# Substitutions in a minibinder against a DUF938 protein

The target was a DUF938 domain-containing protein from Alphaproteobacteria: MEQSDAHASSPGSEKLHAPAASRNGEAILEVLRAFHNPGLRVLEIASGPGQHAALFAQALPDIHWQPSDPDPHMRTSQSTWAQGYANIAEPLDLDVTQPAWWEALEGQFGLMLSVNMIHITARETIEGLLSGAGSLLESGAPLLLYGPFMFNGLYSADSNKNFDRMLRQQNPDWGVRDLNDIAAAGHKYGVIFERSIEMPTNNHILVLRRT

The starting minibinder was: MAREKTKAFLSRFAERLMKHITEHGLSKESVVQLIRSEAQDYRNDDIPFEQFDKLLEEALAALEKR

All structures and outcomes here were computed, so statements about binding are predictions with no measured affinity behind them.

## The edges of the second helix

H24R underperformed the starting design in silico. At the end of the binder's first helix, H24 had touched target S13 and E14 and hydrogen-bonded to the S13 backbone. Arginine formed a salt bridge with E14 but let go of S13, suggesting that an exposed charge pair was poor compensation for histidine's fit.

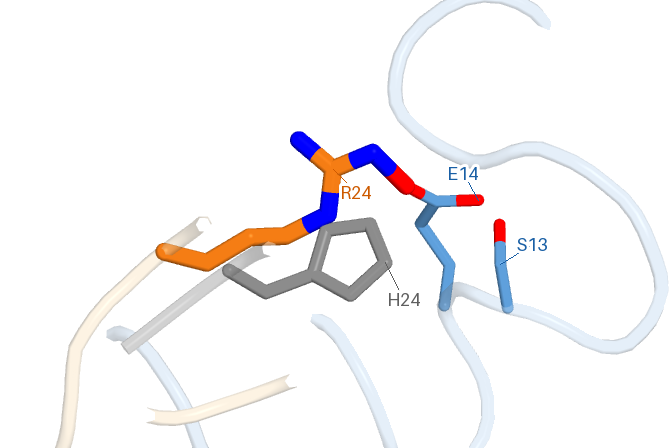
H24R beside target S13 and E14, with the old side chain in gray, the new one in orange and target residues in blue. These views use one predicted model apiece and draw its polar contacts as dashes; the text goes by what most predictions agree on, which may be fewer bonds.

N44R underperformed the starting design by a wide margin in silico. Binder N44, in the loop after the second helix, had hydrogen-bonded to target S159 and N202. The variant could not be placed reliably on the target, perhaps because arginine was too long for a site suited to a short amide.

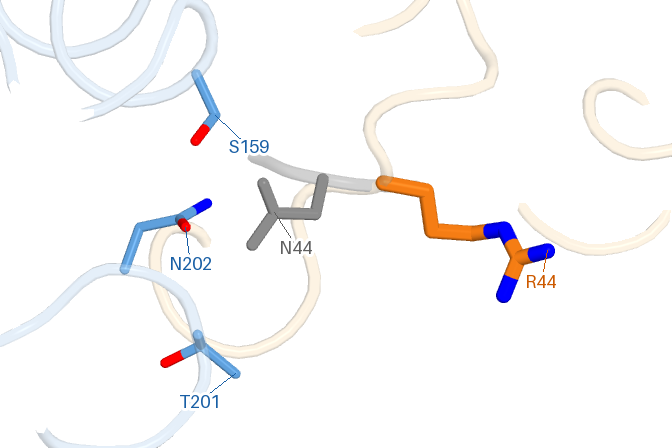
N44R near target S159, T201 and N202.

With S27P, the design fell far short of the start in silico. Binder S27, in the loop before the second helix, had hydrogen-bonded to target D71 through both backbone and side chain. Proline has neither a backbone NH nor a hydroxyl to offer a carboxylate, which may explain why no trustworthy binding arrangement emerged.

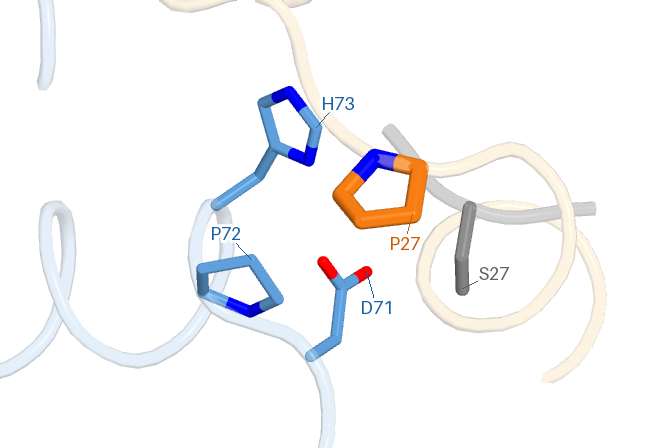
S27P laid onto the earlier design's pose, near target D71, P72 and H73.

## The face of the second helix and its neighbors

Q40N outperformed the start in silico and became the running best. Binder Q40, late in the second helix, had hydrogen-bonded to target N116 and H119 while resting against P148 and F163. Asparagine kept those contacts except H119, bonding to target N203 instead.

Nearby, binder S37 gained contact with target N116, although binder E38 lost its salt bridge to target R23. An amide shorter by one methylene may have let the helix seat more comfortably.

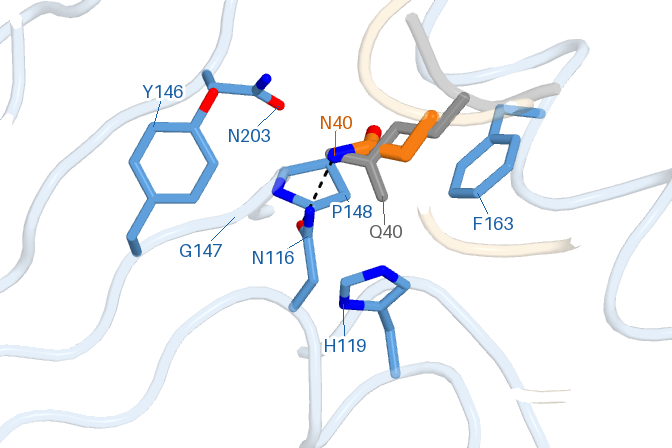
Q40N among target N116, H119, Y146, G147, P148, F163 and N203.

Q33R left the in silico result about level with the running best and was not kept. In the second helix, binder Q33 had leaned on target I120 and hydrogen-bonded to its backbone. Arginine exchanged this for a salt bridge with target D69, apparently an even trade.

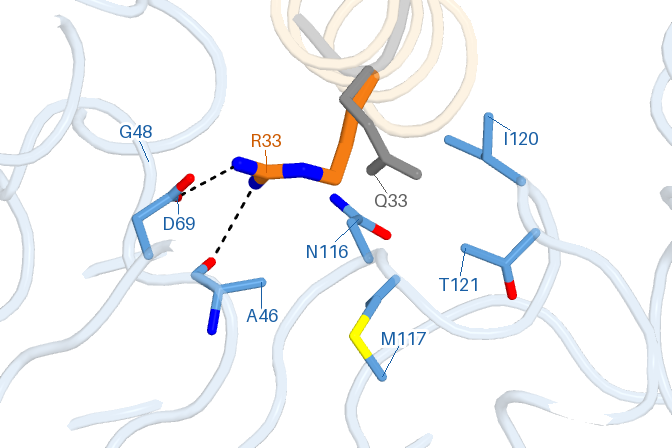
Q33R with target D69, N116, M117, I120 and T121.

The H20Y+R43K variant outperformed the running best in silico, and both substitutions were carried forward alongside Q40N. In the first helix, binder H20 had contacted target E14 and L16. Tyrosine covered the target's whole S13 to L16 stretch, touched S77 and hydrogen-bonded to the backbones of H73 and S77. A longer ring tipped with a hydroxyl plausibly suited the gap between these segments.

After the second helix, binder K43 retained arginine's hydrogen bonds to target N160, N203 and the T201 backbone, but dropped those to S159 and the N202 backbone. Binder D41 also gained a bond to target N203. Neither substitution was tried alone, so the credit could not be divided.

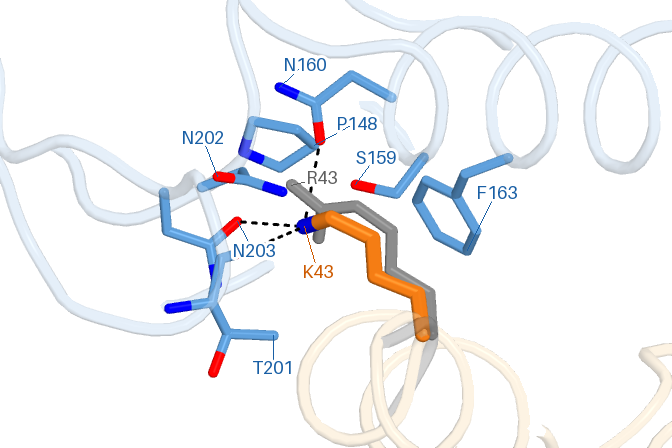
R43K among target S159, N160, F163, T201, N202 and N203.

R16M+R36L underperformed the running best in silico. Binder R16, in the first helix, had touched target H17, whereas methionine touched P19. In the second helix, binder R36 had lain along target I120, M166 and L167 and hydrogen-bonded to Q170. Leucine preserved the nonpolar contacts and added W174, but could not bond to Q170.

Binder Y20 also lost its hydrogen bonds to the target backbone. Any of these changes could have contributed.

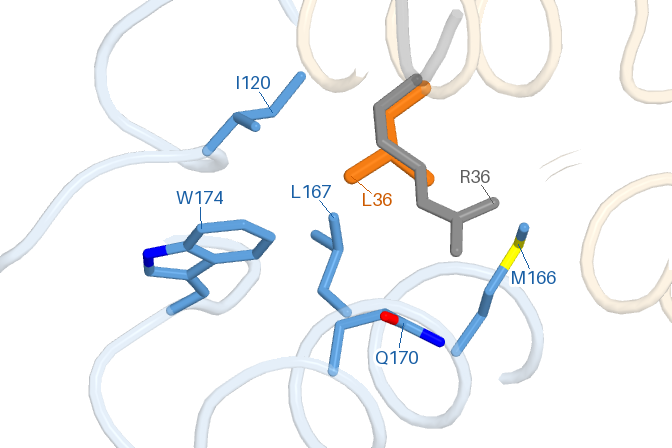
R36L with target I120, M166, L167, Q170 and W174.

For H24K+S30P, the outcome was severe underperformance in silico, with no dependable model of the complex. Binder H24 had bonded to the target S13 backbone, while binder S30, early in the second helix, had bonded to target D71 and touched M74. Proline removed a hydroxyl and may have strained the helix, and lysine may have fitted poorly, as arginine seemed to at position 24. Their effects could not be separated.

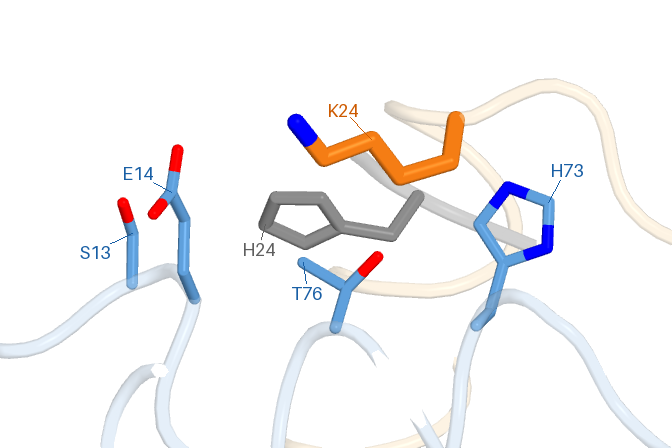
H24K near target S13, E14, H73 and T76.

Q33R+R36L roughly matched the running best in silico and was set aside. Binder R33 lay against target M117 and I120 without glutamine's hydrogen bond. Binder L36 touched target I120, M166 and W174, giving up L167 and Q170. Since Q33R alone had made little difference, leucine at 36 appeared tolerable here, and the Q170 bond dispensable.

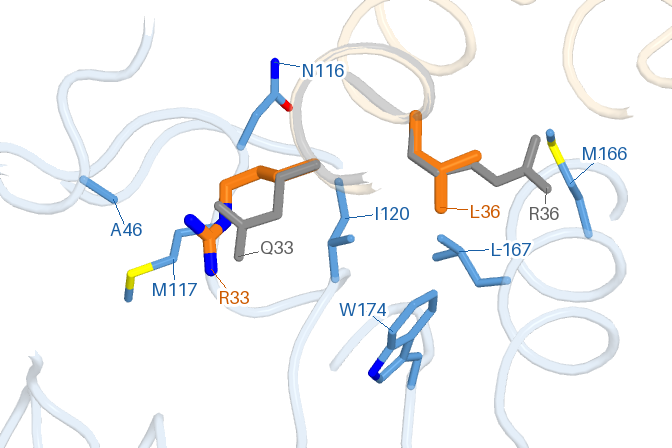
Q33R and R36L with target M117, I120, M166, L167 and W174.

## The first helix and the adjoining surface

S27P, now made on the running best, again underperformed heavily in silico. This time the complex could be modelled: proline touched target H73, but serine's hydrogen bonds to target D71 were gone. Binder Y20 also lost its bonds to the target H73 and S77 backbones. Both proline variants were consistent with this loop needing to donate hydrogen bonds to D71.

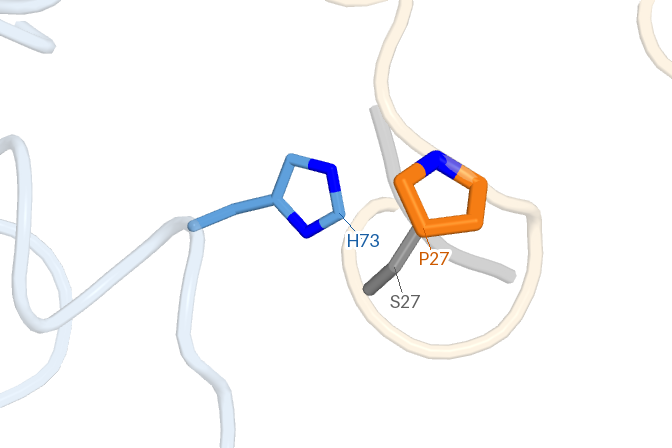
S27P beside target H73, with the old binder laid onto the new pose.

In silico, K19Y+R36L underperformed the running best. Binder K19, in the first helix, had rested against target S13, and tyrosine instead hydrogen-bonded to E14. Binder L36 again gained target W174 while losing L167 and Q170.

Binder Y20 switched its hydrogen bonding from the target H73 and S77 backbones to that of H17. Because R36L had been tolerated alongside Q33R, disturbance of the first helix was a plausible, unproven cause.

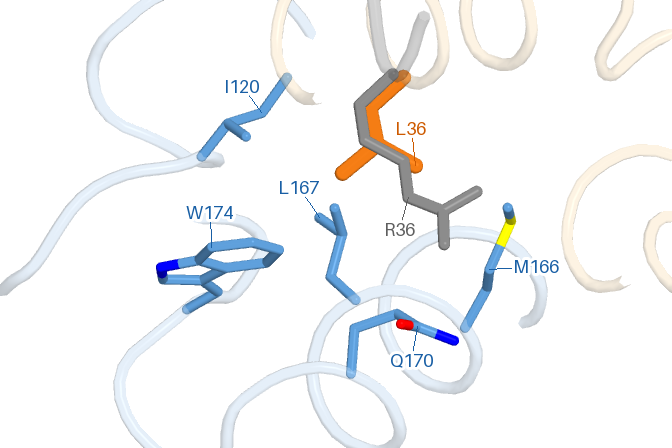
R36L alongside target I120, M166, L167, Q170 and W174.

E38W+D41V underperformed the running best dramatically in silico. In the second helix, binder E38 had touched target P19 and bonded to the A20 backbone. The side chain of binder D41 had sat in a hydrogen-bond network with target N24, N116, Y146 and N203.

The variant adopted a different pose, with binder W38 against target N180 and binder V41 against target F193. Valine could not sustain the polar network and tryptophan added considerable bulk, so either might have displaced the binder.

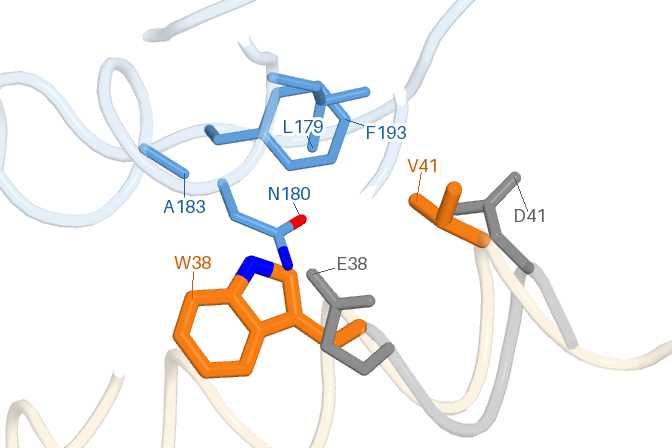
E38W and D41V near target L179, N180, A183 and F193, with the old binder laid onto the new pose.

F13N+R36V also gave a large in silico drop from the running best. Binder F13, in the first helix, had touched target P19. Asparagine still did, though without an aromatic face to lay against the proline ring. Binder V36 kept target I120 and L167 and gained F163, but lost M166 and Q170, while binder Y20 lost its target backbone bonds.

Removing a large hydrophobic residue may have loosened the first helix, and valine is a weak helix former, but neither effect was isolated.

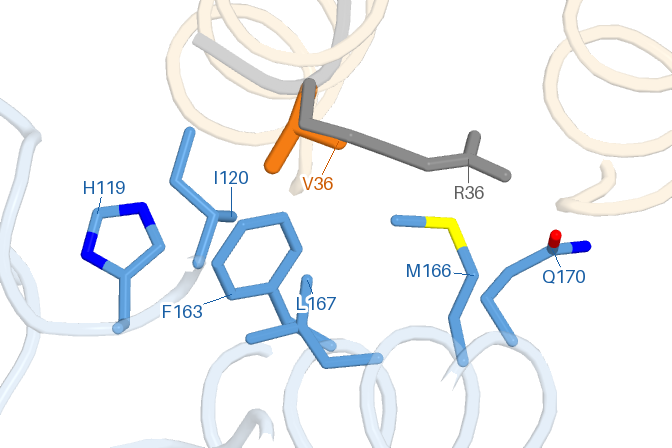
R36V among target I120, F163, M166, L167 and Q170.

## The rim of the interface

D53Q neither outperformed nor underperformed the running best appreciably in silico, and was not adopted. Binder D53, in the third helix, had only grazed target M166. The longer glutamine reached target Q170 with a hydrogen bond, which probably added little at an edge where water could compete.

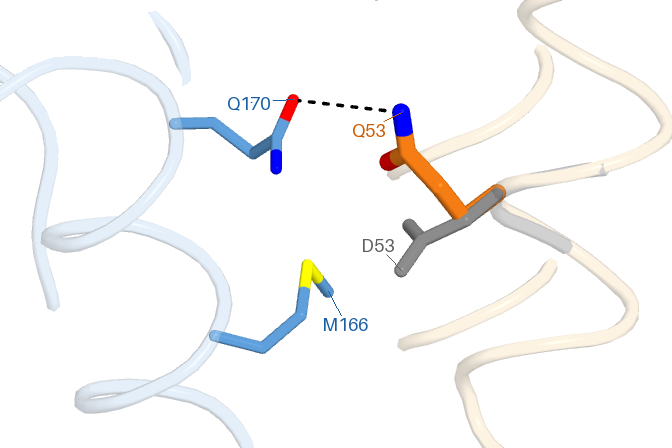
D53Q near target M166 and Q170.

With E23H+G25H, in silico performance was essentially unchanged, so the running best stayed. Binder E23, late in the first helix, had just brushed target S13, and histidine found no lasting partner. In the following loop, binder H25 lay against target H73, which glycine had scarcely reached. Binder H24 lost its backbone bond to H73 and binder L26 lost target L16, possibly offsetting the added contact.

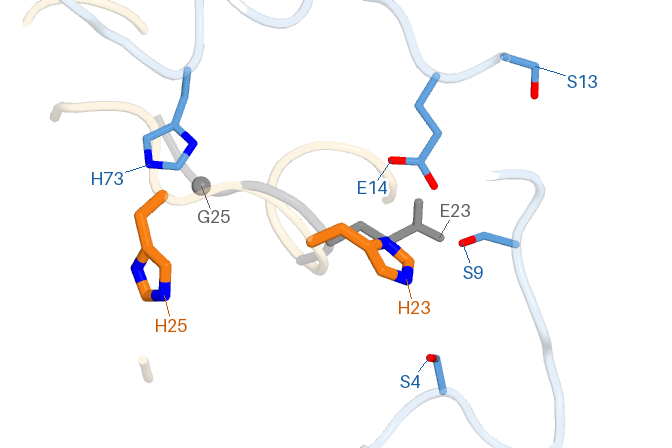
E23H and G25H near target S13, E14 and H73.

Q33R, made alone on the running best, came out about even in silico and was not retained. Arginine kept contact with target I120 and replaced glutamine's bond to that residue's backbone with a salt bridge to target D69. As before, the position seemed to accept either long polar side chain.

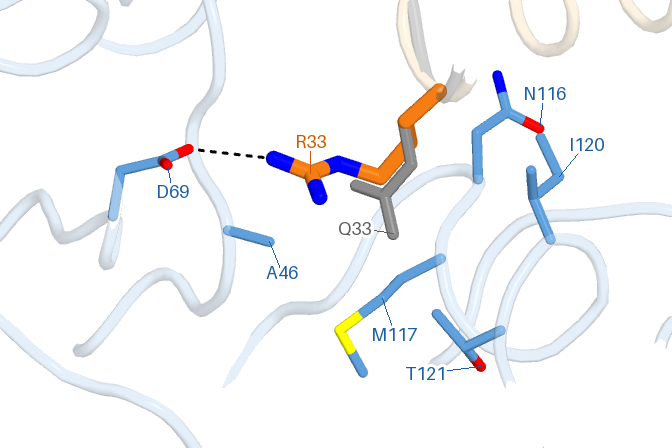
Q33R beside target D69, N116, M117, I120 and T121.

## What the target wants from a binder

The overall best design carried H20Y+Q40N+R43K. It far outperformed the start in silico and had a confidently predicted interface.

Its sequence was: MAREKTKAFLSRFAERLMKYITEHGLSKESVVQLIRSEANDYKNDDIPFEQFDKLLEEALAALEKR

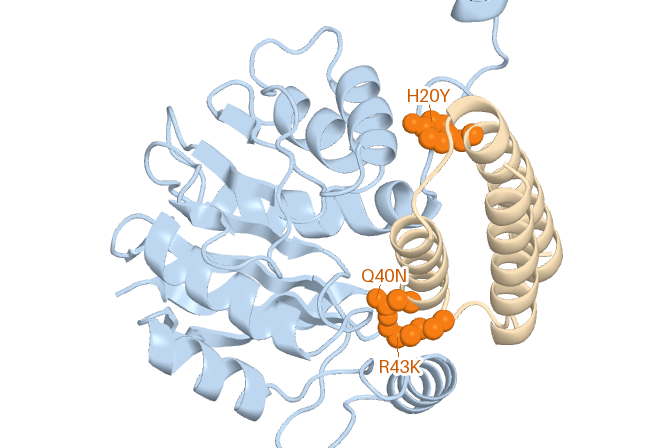
The whole final complex, with the target in pale blue, the binder in pale orange and side chains differing from the start as orange spheres.

The predictions favored compact polar side chains at the end of the binder's second helix. Asparagine at 40, bridging target N116 and N203, was the only improvement traced to a single substitution. Beside it, binder D41 joined the network around target N24 and Y146, and binder N44 bonded to target S159 and N202. Tyrosine at 20, reaching the target H73 and S77 backbones, and lysine at 43, by target N160 and T201, were favored as a pair.

The models also supported keeping histidine at 24 and hydrogen-bond donors facing target D71, supplied by binder S27 and S30. Nonpolar contact came from binder F9 and F13 on target P19, binder L34 on target P49 and M74, and binder F49 on target F163 and M166, although none was tested alone. Position 36 appeared to suit a side chain able to cover target I120 and M166, either arginine or, in one combination, leucine.

The predictions argued against proline at 27, arginine at 24 or 44, and the paired hydrophobic replacement of E38 and D41. Most variants that cost Y20 its target backbone bonds carried several substitutions, but all of them underperformed, so that arrangement looked worth protecting. New salt bridges or rim contacts from positions 25, 33 and 53 brought no clear predicted benefit.